Target, a YbjN domain-containing protein from Chloroflexota (possibly a single domain of it): MDIGVYFDRFGWAYTAPEPNLWHSTFFTESEEEFDLYVMRVEDWVHFAVTPFLPPIPEAQQARIHSALLRLNQQMRLVRFALDGDGDVSLLADAPLQRLNEAYFAQIIEAFVFYADRLAGELRRMAFDAHYASPLI

Starting design, a 79-residue minibinder: DDDDEADDVAIAAYAERKLREYREYYGDDLEVASVERTTRNGLLGVRIRFRDASSGGDSDDDAVAAVWMPLAIIRFLAQ

Backbone model:
């Protein structure tokens, strides 16, 4: 299995700075840039778009975290999560032997779709306590 | 030591990029509180903590934000 081949076939530039680690960037339609990394650990492939949001002010954390959990219920292939510092990431995981070109592409398309649709809304909610998103 | 110096330069550049980005949200008093090499899931990375200078704290425990990035990616971004 060579994740680089999947990136090539999807048409995204990438780097492989260490064994089992791949990095790419993508832009949303609002031209916000996101870092994607993909890491193979044993029989799993981990995908992370991180950071997904700027750090959330403490006063807004409960509101934003609740929104992320509600969004997770509606989302496919990818999910929001908090890392060890409480920062928001968008994650996906696939068993190594089940990953193929089509599945890889579906995961990447999901990252782009949700980044396009949700990142700006979540940032606005985090930094404007009165903002209510029509999408969340 | 030359590798360590290059890594320190790359880490500082990455931290400055994120600081400029996060100041758009937190204001101009945001500053880097600490830079620490840490490992997550067997991968060496860098944890960068930020604090609001107007809050009066100087320690990592006063951080209002943090970000972590694999060191290998930070090195690549510096090229």
């Amino acid at each position: 299995m060579d994740i680089g081949v999947y990136f090539d076939r999807f048409g995204w530039a990438y780097t492989a700075p260490e064994p089992n680690l791949w990095h790419s960037t993508f832009f949303t339609e609002s031209e916000e840039e996101f870092d994607l990394y993909v890491m193979r650990v044993e029989d799993w492939v981990h995908f992370a778009v991180t950071p997904f949001l700027p750090p959330i002010p403490e006063a807004q954390q409960a509101r934003i975290h609740s929104a992320l959990l509600r969004l997770n219920q509606q989302m496919r292939l990818v999910r929001f999560a908090l890392d060890g510092d409480g920062d928001v990431s968008l994650l996906a995981d696939a068993p190594l032997q089940r990953l193929n070109e089509a599945y890889f592409a579906q995961i990447i398309e999901a990252f782009v779709f949700y980044a396009d649709r949700l990142a700006g809304e979540l940032r606005r909610m985090a930094f404007d306590a009165h903002y209510a998103s029509p999408l969340i | 030591d030359d590798d360590d110096e290059a890594d320190d330069v790359a880490i500082a550049a990455y931290a400055e990029r994120k600081l400029r980005e996060y100041r758009e949200y937190y204001g101009d008093d945001l500053e880097v509180a600490s830079v620490e090499r840490t490992t997550r899931n067997g991968l060496l990375g860098v944890r960068i903590r930020f604090r609001d200078a107007s809050s009066g704290g100087d320690s990592d425990d006063d951080a209002v934000a943090a970000v972590w990035m694999p060191l290998a990616i930070i090195r690549f971004l510096a090229q």

The binder has two helices and three strands, and it starts out against a varied stretch of the target. Its first helix meets a patch formed by the target's Pro54, Pro55, Arg123 and Phe127. Its strands face the acidic Asp83 and Asp85 and the nonpolar Leu21, Met39 and Pro51, while its second helix lies near Thr15, Pro17, His23 and Tyr37.

All structures and binding outcomes here are computed predictions, with no lab measurement behind them. Each trial makes substitutions in the working design, the best one so far, and is compared with it.

## Trial 1: A66G

Problem: What happens when A66G removes a methyl group from the binder's third strand?

Solution: The variant scores far above the starting design. Ala66 rests against the target's Asp85, whereas Gly66 only grazes Pro55 and Asp87. The binder's Arg40 and Arg47 both gain salt bridges to the target's Asp87, and Arg47 adds a hydrogen bond to the Asp85 backbone, although binder Arg17 loses its bridge to target Glu33. Removing the methyl may let the acidic loop settle closer to the arginines. A66G enters the working design.

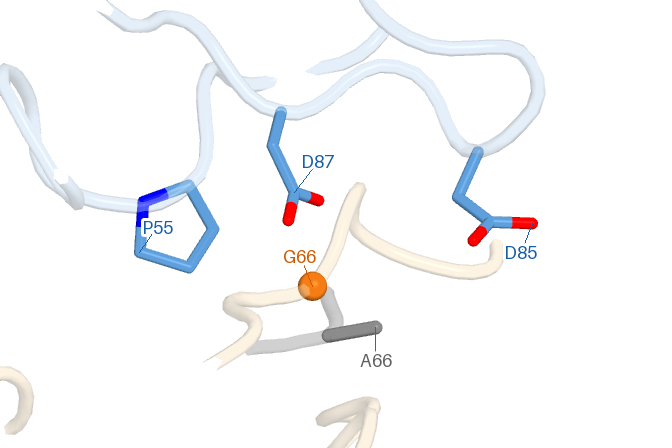
A66G beside the target's Pro55, Asp85 and Asp87, with the old side chain in gray, the new one in orange and target residues in blue. Only one of the repeated predictions is pictured each time, with dashes for its possible hydrogen bonds; the description keeps to bonds found in a majority of the models.

## Trial 2: L43F

Problem: How does an aromatic ring fare in the second strand, with L43F?

Solution: It scores below the working design. Leu43 sits against the target's Leu21, Tyr37 and Met39. Phe43 keeps Leu21 and Met39 but trades Tyr37 for Glu18 and Asn20. Small packing gains appear elsewhere, yet both salt bridges to target Asp87 and the hydrogen bond to the Asp85 backbone disappear. The larger ring probably shifts the binder, so Leu43 stays.

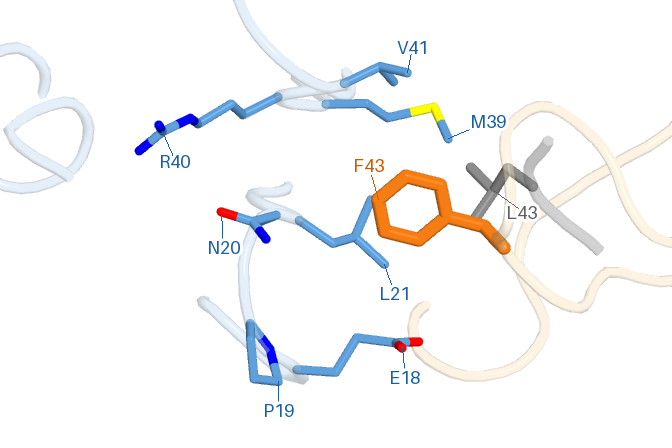
L43F among target residues including Glu18, Asn20, Leu21 and Met39.

## Trial 3: V67K+I73Y

Problem: What does V67K+I73Y do, adding a charge to the third strand and a ring to the second helix?

Solution: The pair scores far below the working design and is dropped. In the working design, Val67 touches the target's Pro51 and Pro55, and Ile73 lies against His23 and Tyr37. The variant has no reliable bound structure from which to read new contacts. Lysine may be too polar for the prolines, or tyrosine too large for its space, but the two effects cannot be separated.

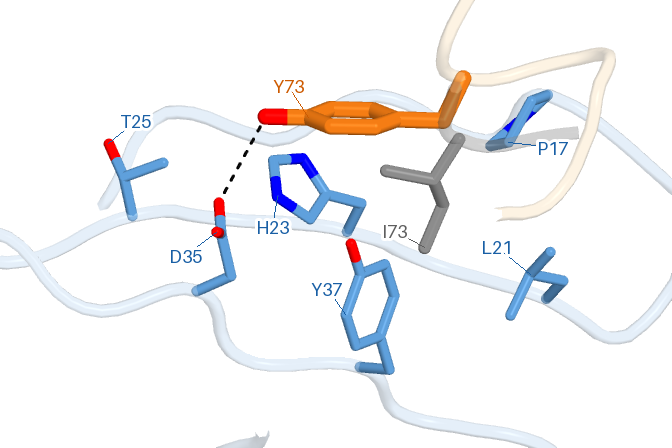
I73Y with nearby target residues including His23, Asp35 and Tyr37.

## Trial 4: R47F+A65I

Problem: What comes of R47F+A65I, which makes the second and third strands more hydrophobic?

Solution: This scores far below the working design, which stays unchanged. Arg47 forms salt bridges with the target's Asp85 and Asp87, something phenylalanine cannot do. Ala65 lightly brushes Pro55, Ile56, Gln61 and Gly86, where isoleucine might be crowded. The variant cannot be placed with confidence, and either substitution could be responsible.

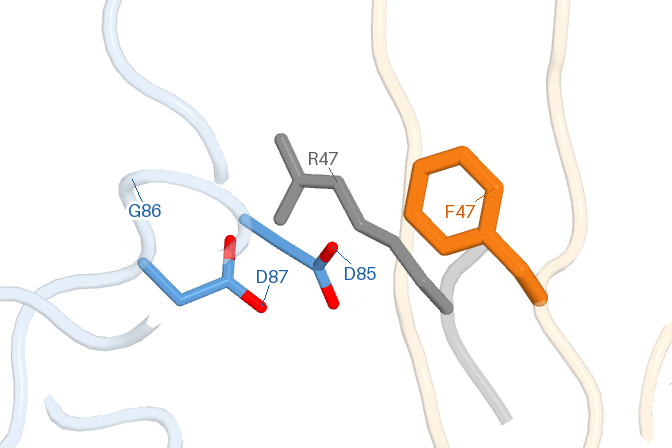
R47F beside the target's Asp85, Gly86 and Asp87.

## Trial 5: Y26L+R40Y

Problem: How does the design respond to Y26L+R40Y, in the first helix and first strand?

Solution: It scores far below the working design, and both substitutions are discarded. Tyr26 hydrogen-bonds to the backbone of target Pro55 and nestles against Pro55, Pro57 and Phe127, while Arg40 pairs with Asp83 and Asp87. Leucine cannot make that side-chain hydrogen bond, and tyrosine lacks arginine's charge. No dependable complex emerges, and either loss could explain it.

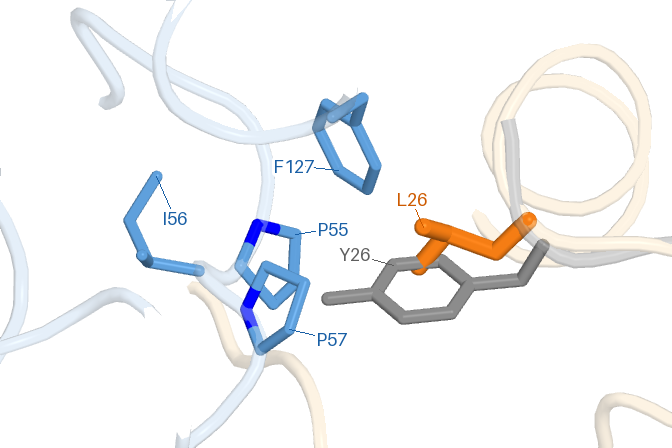
Y26L laid onto the earlier design's pose, beside the target's Pro55, Ile56, Pro57 and Phe127.

## Trial 6: K18Q

Problem: What is the effect of K18Q, which neutralizes a charge in the first helix?

Solution: The variant scores far below the working design, so Lys18 remains. The lysine makes only glancing contact with the target's Pro51, yet with glutamine the binder's placement becomes uncertain. The contacts do not explain this result.

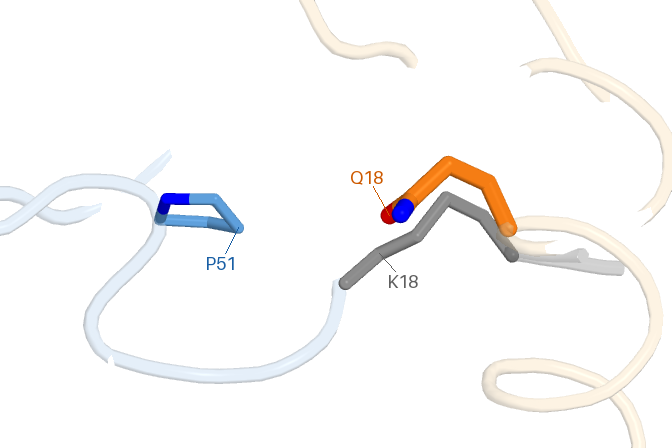
K18Q near the target's Pro51.

## Trial 7: L43V

Problem: How does a smaller side chain do at position 43, with L43V?

Solution: Valine scores far below leucine and is not kept. Leu43 spans the target's Leu21, Tyr37 and Met39, and the variant yields no trustworthy pose. Valine may be too short to cover that hydrophobic patch. Together with the phenylalanine result, this suggests that size and shape matter here as well as hydrophobicity.

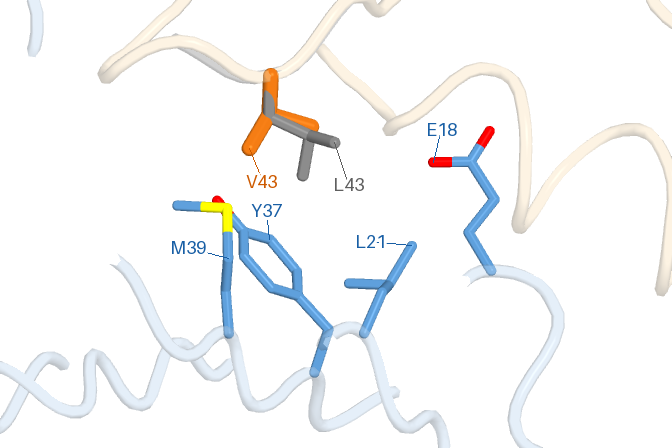
L43V laid onto the earlier design's pose, near the target's Glu18, Leu21, Tyr37 and Met39.

## Trial 8: L77F

Problem: What does L77F do near the end of the second helix?

Solution: It scores above the working design. Leu77 hardly reaches the target's His23, but Phe77 packs against it, plausibly because a broad ring offers histidine more surface. Binder Arg47 also gains a salt bridge to target Asp83, while its hydrogen bond to the Asp85 backbone is lost, as is a backbone hydrogen bond from binder Trp68 to Asp87. The working design now carries A66G+L77F.

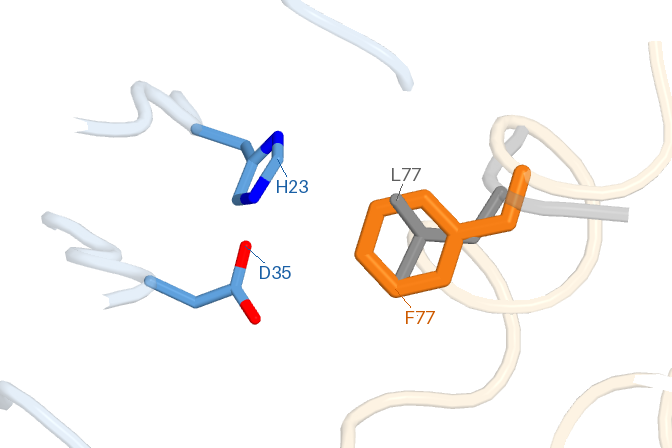
L77F beside the target's His23 and Asp35.

## Trial 9: F76W+F77M

Problem: What if F76W+F77M redistributes the bulk along that helix?

Solution: The pair scores about level with the working design. Trp76 keeps the contact Phe76 makes with the target's Thr15 and extends to His23, while Met77 only skims His23 and Asp35. The tryptophan may make up for the packing lost at position 77, though neither substitution is tested alone. Both phenylalanines stay.

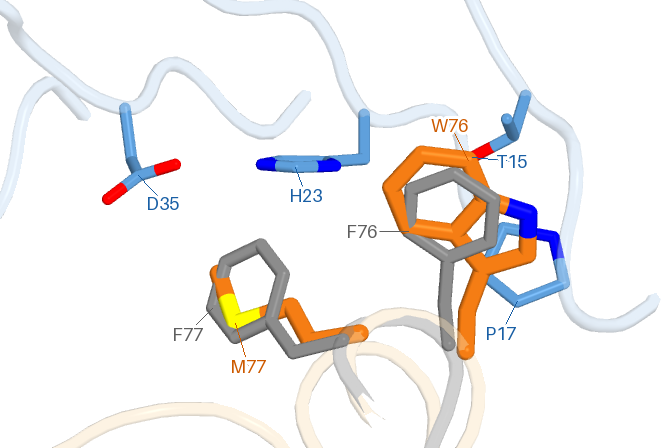
F76W+F77M with the target's Thr15, Pro17, His23 and Asp35.

## Trial 10: W68Y

Problem: What follows from W68Y, swapping one aromatic for another in the third strand?

Solution: The swap scores far below the working design and is set aside. Trp68 leans on the target's Tyr37, and with tyrosine in its place no convincing complex is predicted. The larger indole may supply packing that a single ring cannot, at the interface or within the binder.

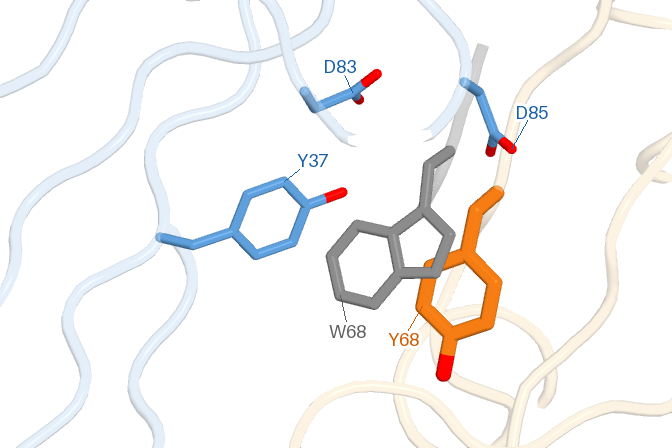
W68Y near the target's Tyr37, Asp83 and Asp85.

## Trial 11: R40E

Problem: How does the charge reversal R40E fare in the first strand?

Solution: It scores far below the working design, so Arg40 is retained. The arginine forms salt bridges with the target's Asp83 and Asp87. The variant has no reliable pose, but glutamate would bring a negative charge toward those carboxylates. Lost attraction and added repulsion are the likely causes, consistent with the earlier result for the pair containing R40Y.

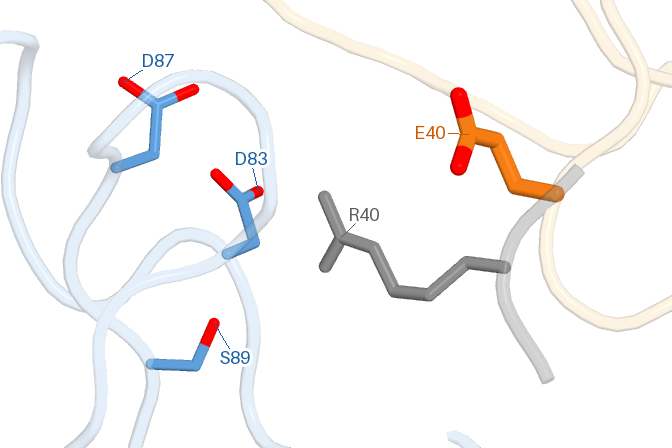
R40E beside the target's Asp83, Asp87 and Ser89.

## Trial 12: R49H

Problem: What happens when R49H replaces an arginine in the second strand?

Solution: The variant scores about the same as the working design. Arg49 has a salt bridge to the target's Asp85, which the shorter, mostly neutral His49 scarcely contacts. That bridge appears dispensable, perhaps because binder Arg47 already pairs with the same aspartate. With nothing gained, Arg49 stays.

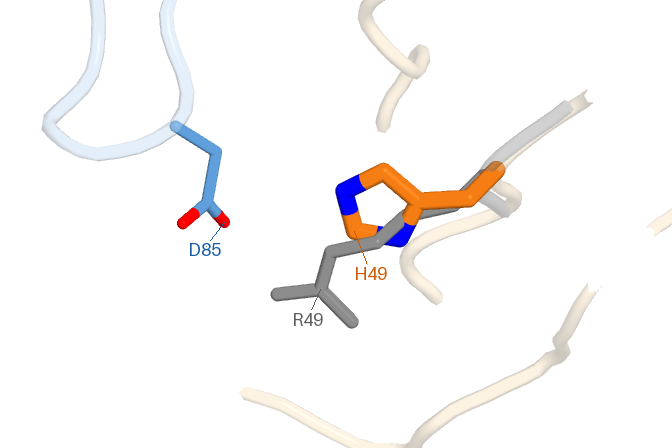
R49H next to the target's Asp85.

## Trial 13: N41R+R47K

Problem: What does N41R+R47K do, adding a charge to a loop and exchanging one basic residue for another in the second strand?

Solution: This pair scores above the working design. Asn41 only brushes the target's Met39, Val41 and His46. Arg41 packs against His46, hydrogen-bonds to it and forms a salt bridge with Asp93, though it also approaches the like charge of target Arg79. Lys47 preserves the bridges Arg47 makes to Asp83, Asp85 and Asp87.

Elsewhere, binder Gly66 gains a backbone hydrogen bond to target Asp87, while Arg40 loses its bridge to that residue and Val64 loses contact with Pro55. The new contacts at position 41 are a plausible source of the gain, but neither substitution is isolated. Both join the working design.

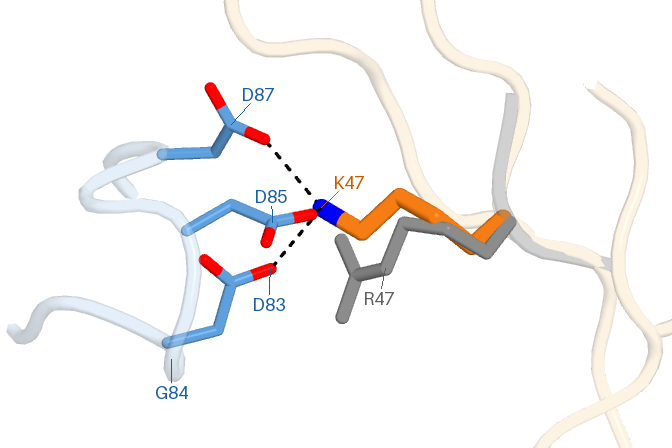
R47K beside the target's Asp83, Gly84, Asp85 and Asp87.

## Trial 14: L43F

Problem: How does L43F behave with Arg41, Lys47 and Phe77 in place?

Solution: Again it scores below the working design. As before, Phe43 gives up the target's Tyr37 for Glu18 and Asn20. Binder Arg41 and Trp68 pick up contact with target Met39, but Arg41 moves away from Arg79 and loses its bridge to Asp93, and binder Phe50 leaves Pro55. In both backgrounds the ring seems to disturb charge pairs elsewhere, and Leu43 remains.

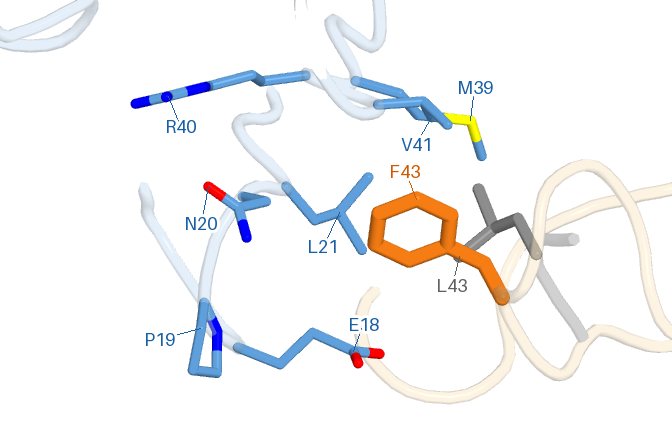
L43F in the updated design, near the target's Glu18, Asn20, Leu21 and Met39.

## Trial 15: Y26W+V67I

Problem: What comes of enlarging two side chains with Y26W+V67I?

Solution: The result scores roughly even with the working design and is not adopted. Trp26 keeps the hydrogen bond to the target's Pro55 backbone and the packing against Pro55, Pro57 and Phe127, and adds Ile56. Ile67 touches Pro51 just as valine does. Binder Arg40 regains its bridge to target Asp87 as Gly66 loses its hydrogen bond there. Both replacements seem to preserve the original roles.

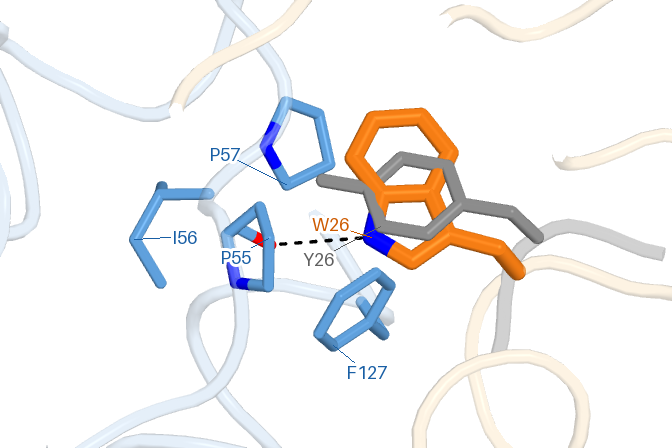
Y26W with the target's Pro55, Ile56, Pro57 and Phe127.

## Trial 16: I73H

Problem: How does I73H, a polar ring in the second helix, compare?

Solution: Histidine scores far below isoleucine, which stays. Ile73 fits against the target's His23 and Tyr37, and the variant cannot be positioned reliably. The pair containing I73Y fared similarly, so this spot probably prefers an aliphatic side chain to a flat, polar ring.

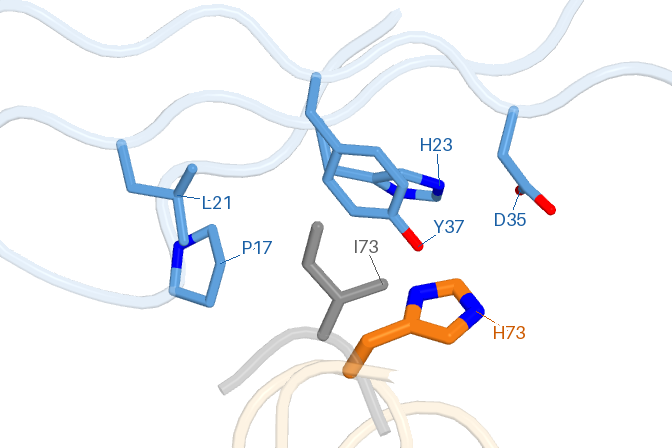
I73H among the target's Pro17, Leu21, His23, Asp35 and Tyr37.

## Trial 17: V67I

Problem: What does V67I do on its own?

Solution: It scores on a par with the working design. Ile67 adds the target's Pro55 to valine's contact with Pro51. Once more, binder Arg40 gains a bridge to target Asp87 while Gly66 loses its hydrogen bond. The extra carbon seems to fit without any net benefit, so Val67 is kept.

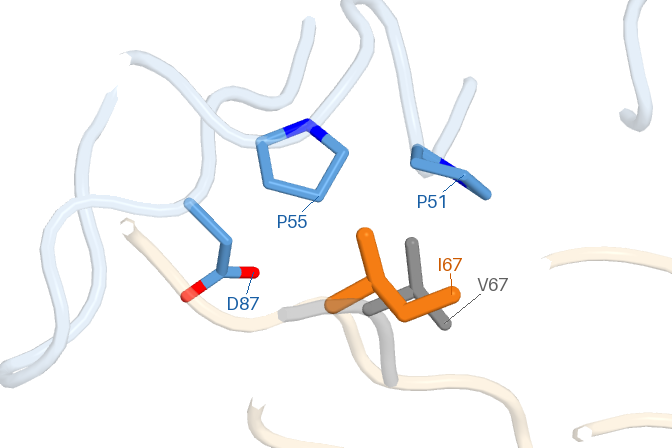
V67I beside the target's Pro51, Pro55 and Asp87.

## What this target wants

The best design carries N41R+R47K+A66G+L77F. It scores far above the starting design, and its interface is predicted with confidence.

Final design: DDDDEADDVAIAAYAERKLREYREYYGDDLEVASVERTTRRGLLGVKIRFRDASSGGDSDDDAVAGVWMPLAIIRFFAQ

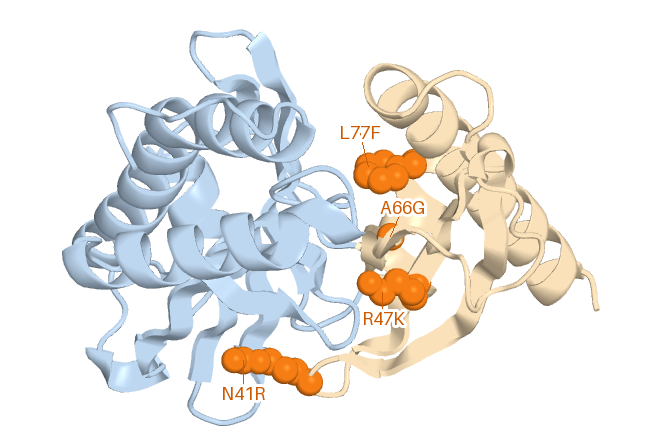
The whole final complex, with the target in pale blue, the binder in pale orange and side chains that differ from the start as orange spheres.

The predictions favor positive charge facing the target's Asp83, Asp85 and Asp87, supplied by the binder's Arg40 and either lysine or arginine at 47. Arg49 matters less. Glycine at 66, beside that acidic patch, gives the largest predicted gain, and Arg41, tested only alongside Lys47, extends the interface to the target's His46 and Asp93.

Around the target's Leu21, His23, Tyr37 and Met39, they favor closely fitted hydrophobic side chains: leucine at 43, tryptophan at 68, isoleucine at 73 and phenylalanine at 77. The proline-rich patch is met by the binder's Tyr22 and Tyr25, both left untested, and by an aromatic hydrogen-bond donor at 26, with valine or isoleucine at 67 against Pro51.

The predictions argue against an acid at 40, valine or phenylalanine at 43, tyrosine at 68 and histidine at 73. They also disfavor glutamine in place of Lys18, a reminder that a residue with little visible contact can still matter.